The target is a DUF2441 domain-containing protein from Rhodomicrobium, or possibly one domain of it: MQRTYFHCAPLPLHIGSIIYQGNWGRLFSLYEAKPGEGLPTNAFKEVVLELSRKLYAPDAPSRLDCVFVTPTIEEAIAFRNKYQRTNLIYEVTPVGEAPPLHVGSYELALAPYPQKYFQAIFDMGRDYWTVPATANREVLIGSPVRIEHMCEVPTPPALVFT

The starting binder is a nanobody (VHH): QVQLQQSGGGLVQAGGSLRLSCAASGRGFSTYNAGWFRQAPGKEREFVGGIRAKDGSTTYADSVRGRFTISRDDAKATVYLQMNSLKPEDTAVYYCATTESSSSLRYMNIYLIWGQGTQVTVSS

Predicted starting complex, target first:
Amino acid sequence: MQRTYFHCAPLPLHIGSIIYQGNWGRLFSLYEAKPGEGLPTNAFKEVVLELSRKLYAPDAPSRLDCVFVTPTIEEAIAFRNKYQRTNLIYEVTPVGEAPPLHVGSYELALAPYPQKYFQAIFDMGRDYWTVPATANREVLIGSPVRIEHMCEVPTPPALVFT
Amino acid sequence: QVQLQQSGGGLVQAGGSLRLSCAASGRGFSTYNAGWFRQAPGKEREFVGGIRAKDGSTTYADSVRGRFTISRDDAKATVYLQMNSLKPEDTAVYYCATTESSSSLRYMNIYLIWGQGTQVTVSS
């Protein structure tokens, strides 16, 4: 269905509720420096991604001021099963017309660093904003979204380590 | 969900013309903006041109301005790329794509739905 996306959320949400952009960015705004500790790796990645956005895609929504969704239920289920196994999945629609969008690869953003990470993180930042995402897609929506209904989805399969 | 089916393309001599079509299926075509992109072997996909649904305004890459024209037919849910004065350098696989976004149509990462691609070969 046109203008329908899927959002993974950790809490039950009422139909008609609005999810405002910026939840991911607000999480990082709560981080505090501790004496003797370096920056958390995720915060470091997000700084690189935001600076890269300003360089390569300044009109794209910021990861720090967006709602993260997927374009299909299958992609939402795959993401939930891999990263957010207890989350619920909701069908959502953007509030208003024609919001700013960015289609990116969540695998590119979430991949572990190689041991020699310094150049790789610059490449990750550039590629996230410039290389078309064809699989493992996340969509950054630069507007609020409305909850349309909770999706009825299978529970995640059990993890198998052998 | 919207699906895009491309048609047209083929072999044409330099100086010739060709029209590519990109037909949408599913609901809501009238609200989608469209873009045309192309990819030559060994090169990155590049913007060719785009058209907005709301006002029909168009934008083009400098390399094709004045030679290529984009139009849309909402009744047929189809976007067209008319290519005139073709050059061997225009040889590529051409892709259409659609987006709901208000962002720049040149920006490849706003497009969720892509056509399958159509080969255009321009011989000298």

Numbering is sequential along each chain and follows no antibody scheme. The effects on binding are assessed by computer, so both structures and outcomes are predictions, not measurements.

The site centers on target Ala98 to Val103, where a loop runs into a strand. The binder's CDR3 hydrogen-bonds to the backbone of this stretch and also reaches target Arg3, Tyr5, Ala57, Ala60, Pro71, Trp129, Val131 and Pro132. All changes are made in the binder, and each mutant is built on and compared with the running best.

## Mutant 1: N109S

Binder Asn109 rests against target His102, pairs backbones with target Val103, and hydrogen-bonds through its side chain to the main chain of target Val103 and Val131. The calculation disfavors the change. Serine keeps the packing and backbone pairing but loses the side-chain bonds, which is the likely cost.

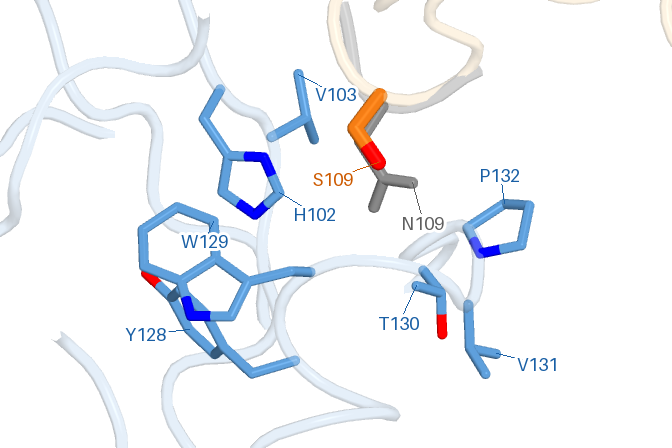
N109S, with the old side chain in gray, the new one in orange, and target residues including His102, Val103 and Val131 in blue. In every panel, a dashed line is a polar contact in that particular model; some don't hold up in repeat predictions, and the text doesn't count them.

## Mutant 2: T31Q, E100Q, N109H

Binder Thr31 has no stable target contact, Glu100 hydrogen-bonds to target Tyr5 and the Arg3 backbone, and Asn109 holds the target strand. This mutant is strongly disfavored. No reliable pose emerges; histidine may be too bulky at 109, but its effect is not isolated.

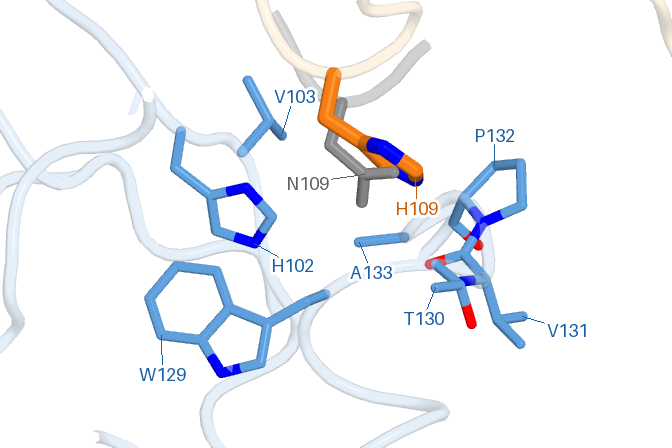
N109H beside target His102, Val103 and Val131.

## Mutant 3: S103G, Y107D, Y111L

Binder Tyr107 lies against target Ala57 and Ala60 and hydrogen-bonds to target His102 and the Trp129 backbone, while binder Ser103 and Tyr111 only graze the surface. The calculation strongly disfavors the set. The binder cannot be placed with confidence, possibly because aspartate is too short to replace tyrosine and brings a negative charge near target Asp59.

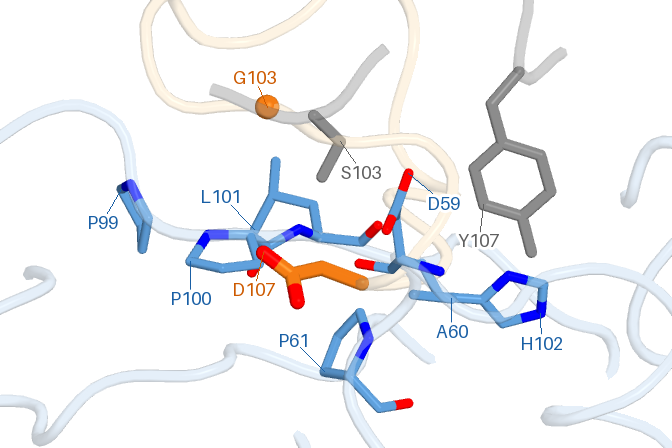
Y107D and S103G, overlaid on the earlier pose, with target Asp59, Ala60 and His102.

## Mutant 4: S101M

Binder Ser101 hydrogen-bonds to the backbone of target Pro99 and Leu101 and nestles against that leucine. Methionine is strongly disfavored, leaving the starting design as the running best. The complex has no dependable pose, which suggests that this position needs the hydroxyl, the small size, or both.

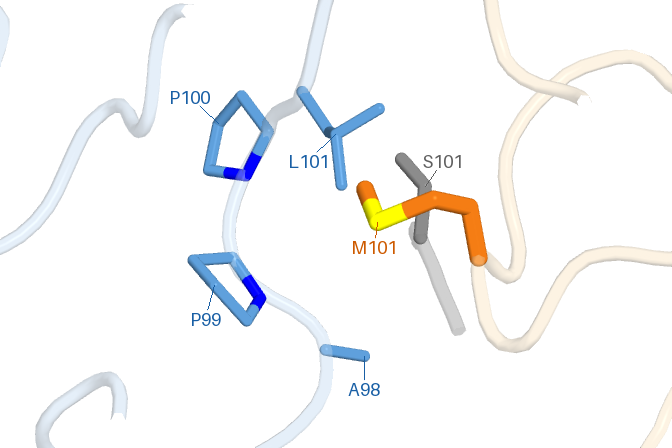
S101M beside target Ala98 to Leu101.

## Mutant 5: G28T, T31K, Y107R, N109S

In CDR1, Gly28 and Thr31 make no lasting contact; in CDR3, Tyr107 and Asn109 both engage target His102 and nearby backbone. The calculation favors this mutant, and it becomes the running best.

Arg107 keeps the contacts with target Ala57, Ala60 and His102, forms a salt bridge with target Asp59, and bonds to the backbone of target Leu101 instead of Trp129. Ser109 now hydrogen-bonds to target His102, while Thr28 and Lys31 brush target Met1. Binder Ser102, Ser103 and Ser104 gain hydrogen bonds to target Pro99, Leu101 and Asp59, respectively, and binder Leu112 loses its bond to target Arg137. The salt bridge is a plausible source of the gain, particularly as N109S alone is disfavored, but no single change can be credited.

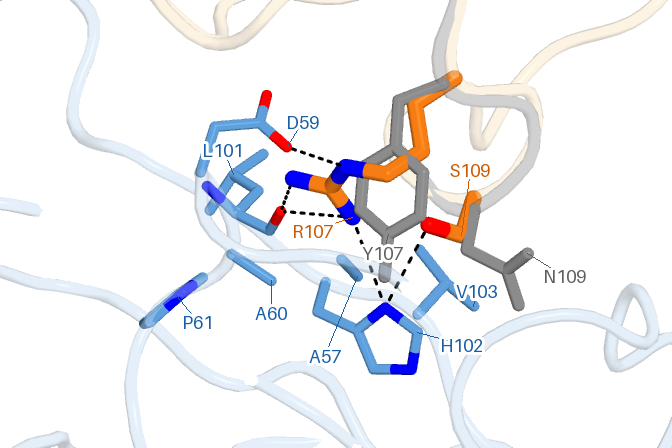
Y107R and N109S with target Asp59, Leu101, His102 and Val103.

## Mutant 6: I110L

Ile110, in CDR3, makes only glancing contact with target Leu101. Leucine is strongly disfavored here. No trustworthy pose results, and so light a contact does not explain so large an effect.

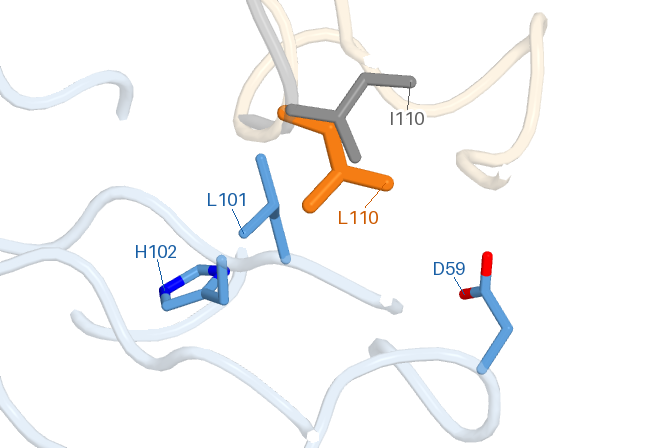
I110L, overlaid on the earlier pose, with target Asp59, Leu101 and His102.

## Mutant 7: N33S, A34T, S103G

Asn33 and Ala34 of CDR1 have no persistent target contact, whereas binder Ser103 hydrogen-bonds to the backbone of target Leu101. The combination is favored and carried forward. Ser33 and Thr34 stay off the interface, and Gly103 gives up the bond and just grazes target Asp59. The contacts do not account for the gain; glycine may ease a turn in CDR3, or the CDR1 changes may support the loop.

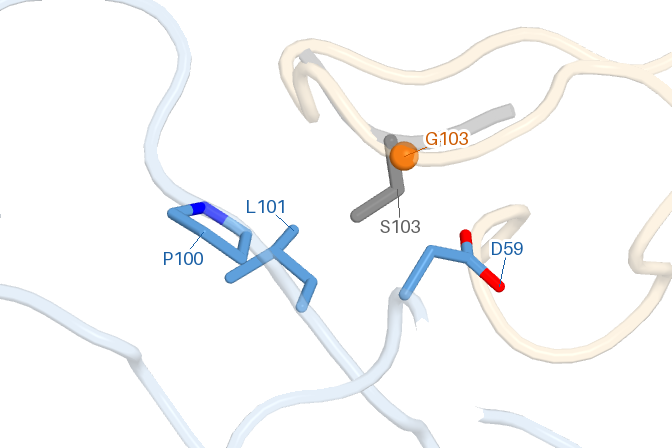
S103G near target Asp59, Pro100 and Leu101.

## Mutant 8: E100D, S102T, S104N

Binder Glu100 now touches the target only lightly. Ser102 pairs backbones with target Ala98 and Pro99, and the Ser104 backbone bonds to target Asp59. The calculation disfavors these changes. Asp100 remains peripheral and Asn104 keeps its bond, but Thr102, though still bonded to target Ala98, loses the backbone pairing. Its branched side chain may shift the loop out of register.

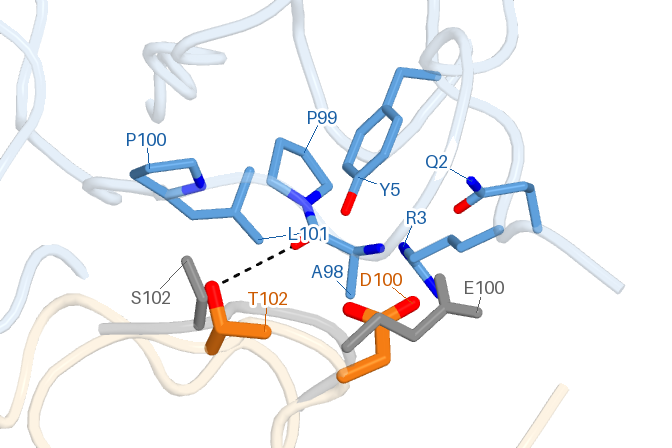
S102T and E100D with target Arg3, Tyr5, Ala98 and Pro99.

## Mutant 9: R27G, T28K, G103K

In the running best, Arg27 skims target Met1, Thr28 packs against that methionine and bonds to its backbone, and Gly103 lies near target Asp59. The result is strongly disfavored. CDR1 largely releases target Met1, and binder Ser102 loses its pairing with target Pro99. These losses apparently outweigh the new packing of Lys103 against target Asp59 and Pro100 and a restored bond from binder Leu112 to target Arg137.

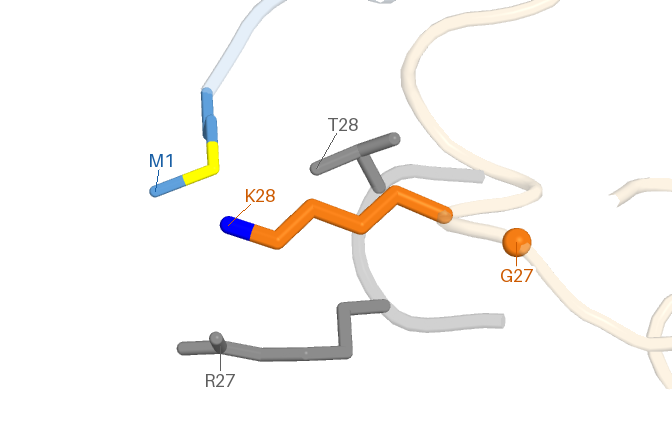
T28K and R27G beside target Met1.

## Mutant 10: R27V, E100S, S102N

Binder Arg27 and Glu100 make marginal contacts, while Ser102 is bonded to target Ala98 and Pro99. The calculation strongly disfavors this mutant. Ser100 stays marginal, and Asn102 holds target Ala98 but not Pro99. Val27 has no stable contact, and binder Thr28 no longer packs against target Met1. Loosening in both loops may contribute, though it hardly explains the size of the drop.

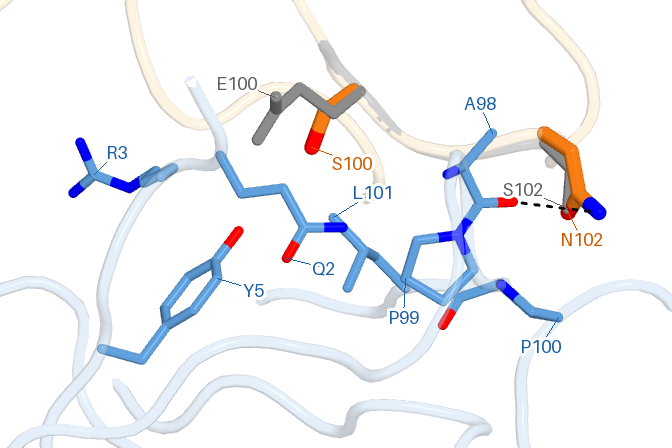
S102N and E100S with target Tyr5, Ala98 and Pro99.

## Mutant 11: I110L

This change returns in a binder that now carries N33S, A34T and S103G, with Ile110 still at the edge of target Leu101. It is favored by the calculation and joins the running best.

Leu110 touches the target just as lightly. Binder Arg107 gains packing against target Ala57 but drops its bond to target His102, Thr28 loses its packing against target Met1, and Ser102 loses its pairing with target Pro99. These shifts offer no clear explanation. The contrast with mutant 6 suggests that the intervening changes alter how the loop accommodates leucine.

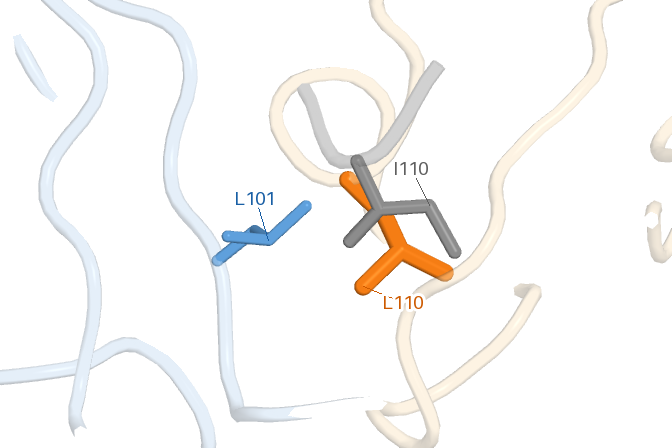
I110L next to target Leu101.

## Mutant 12: S109R

Binder Ser109 packs against and hydrogen-bonds to target His102, and pairs backbones with target Val103. The calculation strongly disfavors arginine. It finds no convincing pose, probably because a long, charged side chain cannot fit where the two backbones approach so closely.

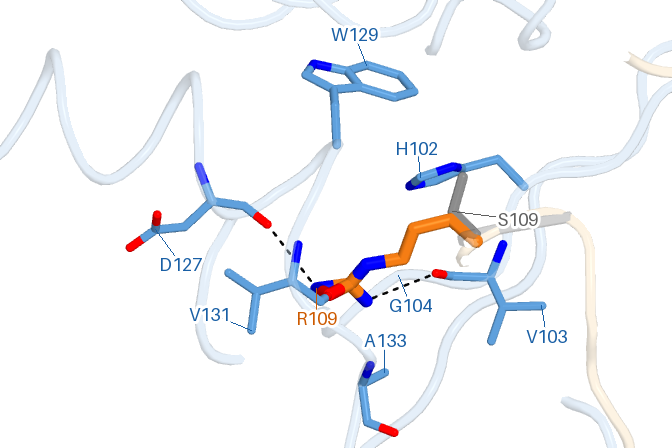
S109R among target His102, Val103, Trp129 and Val131.

## Mutant 13: K31T, S102V, Y111Q

Binder Lys31 brushes target Met1 and Gln2, Tyr111 brushes target Val103, and Ser102 bonds to target Ala98 through both backbone and side chain. Together, the changes are strongly disfavored. The binder's placement becomes uncertain. Valine is branched and lacks a hydroxyl, making it a reasonable suspect, although the other changes may also matter.

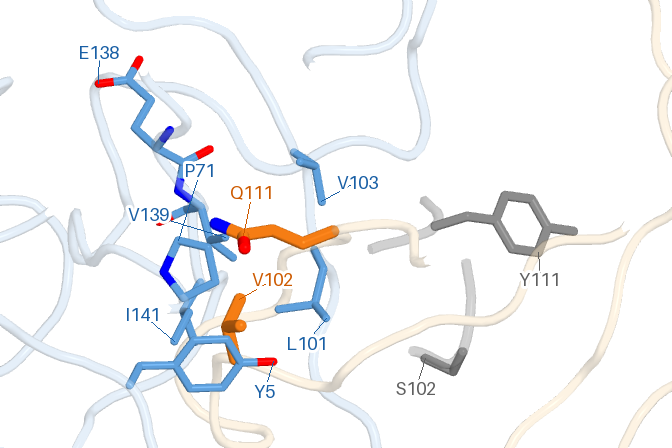
S102V and Y111Q, overlaid on the earlier pose, with target Tyr5, Leu101 and Val103.

## Mutant 14: S101Q, S104R, S109F

Binder Ser101 and Ser109 fasten CDR3 along target Pro99 to Val103, and the Ser104 backbone bonds to target Asp59. Replacing these serines is strongly disfavored. No pose is well supported, consistent with the crowding inferred from the single changes at 101 and 109.

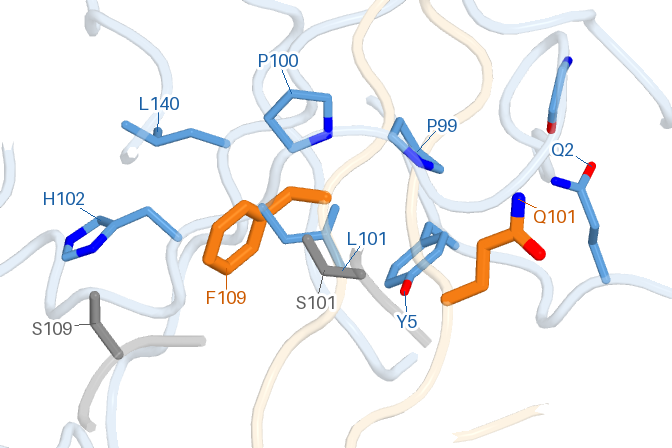
S109F and S101Q, overlaid on the earlier pose, with target Pro99, Leu101 and His102.

## Mutant 15: S104N, M108H, S109Q, Y111I

Binder Ser104 bonds to target Asp59, Met108 rests on target Pro132, Ser109 grips the target strand, and Tyr111 grazes it. The calculation strongly disfavors the combination and yields no reliable complex. Glutamine may be too long for position 109, and histidine may suit the nonpolar proline less well than methionine does.

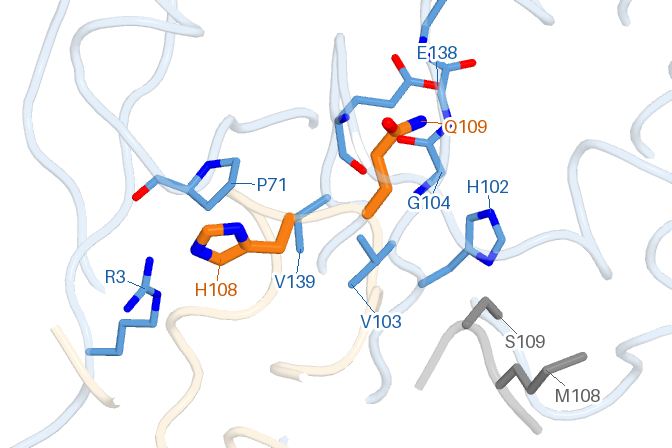
S109Q and M108H, overlaid on the earlier pose, with target Pro71, His102 and Val103.

## Mutant 16: S101P, S102N, G103L, L110F

Binder Ser101 and Ser102 hydrogen-bond to the target backbone, while Gly103 and Leu110 make slight contacts. This set is strongly disfavored, with no credible pose. Proline removes both the hydroxyl and the backbone NH at 101, a likely problem, but its effect cannot be separated from the rest.

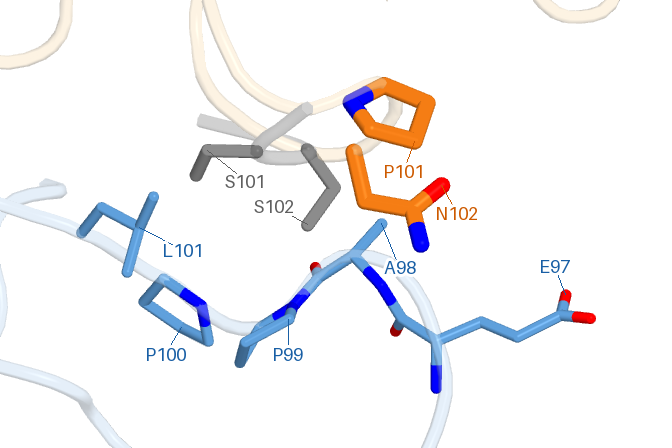
S101P and S102N, overlaid on the earlier pose, with target Glu97 to Leu101.

## Mutant 17: S101W, S102F, R107V, L112V

Binder Ser101 and Ser102 hold the target backbone, Arg107 forms the salt bridge with target Asp59, and Leu112 lies against target Arg3, Pro71 and Val103. The calculation strongly disfavors the mutant and cannot settle on a pose. Aromatic rings probably crowd the serine positions, and valine at 107 cannot form a salt bridge.

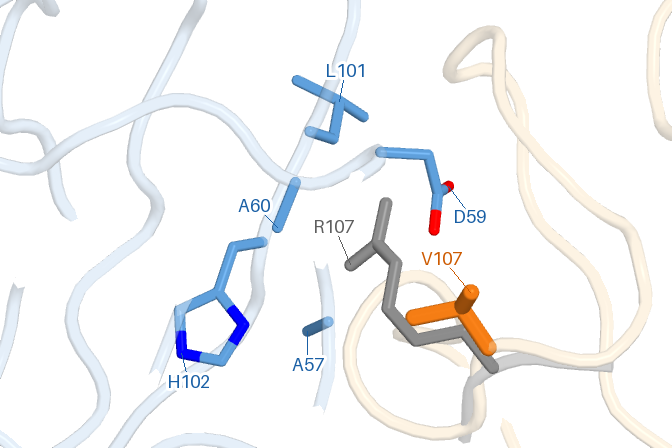
R107V, overlaid on the earlier pose, with target Ala57, Asp59 and Ala60.

## Final design

Mutant 11 is the best overall, and the calculation strongly favors it over the start. It carries G28T, T31K, N33S, A34T, S103G, Y107R, N109S and I110L, and its interface is predicted with confidence.

Final sequence: QVQLQQSGGGLVQAGGSLRLSCAASGRTFSKYSTGWFRQAPGKEREFVGGIRAKDGSTTYADSVRGRFTISRDDAKATVYLQMNSLKPEDTAVYYCATTESSGSLRRMSLYLIWGQGTQVTVSS

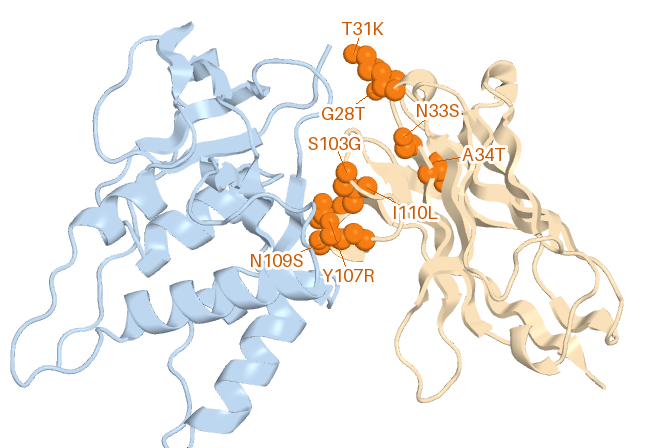
The final complex, with the target in pale blue, the binder in pale orange, and side chains that differ from the start as orange spheres.

## What the target asks of a binder

The predictions favor a CDR3 that lies close along target Ala98 to Val103 and hydrogen-bonds to it through small polar residues. Serine fills this role at binder positions 101, 102 and 109. Asparagine also suits 109 and is preferred to serine in the starting background.

Around this core, the favored design sets Arg107 and the backbone of Ser104 against target Asp59. Nonpolar side chains complete the interface, with Met108 on target Pro132 and Leu112 on target Arg3, Pro71 and Val103.

The predictions argue most directly against large side chains at 101 and 109. Combined changes also caution against branched or larger residues at 102, aspartate or valine at 107, and bulk at 103. Peripheral positions are best judged in context, since I110L is strongly disfavored in one background and favored in another.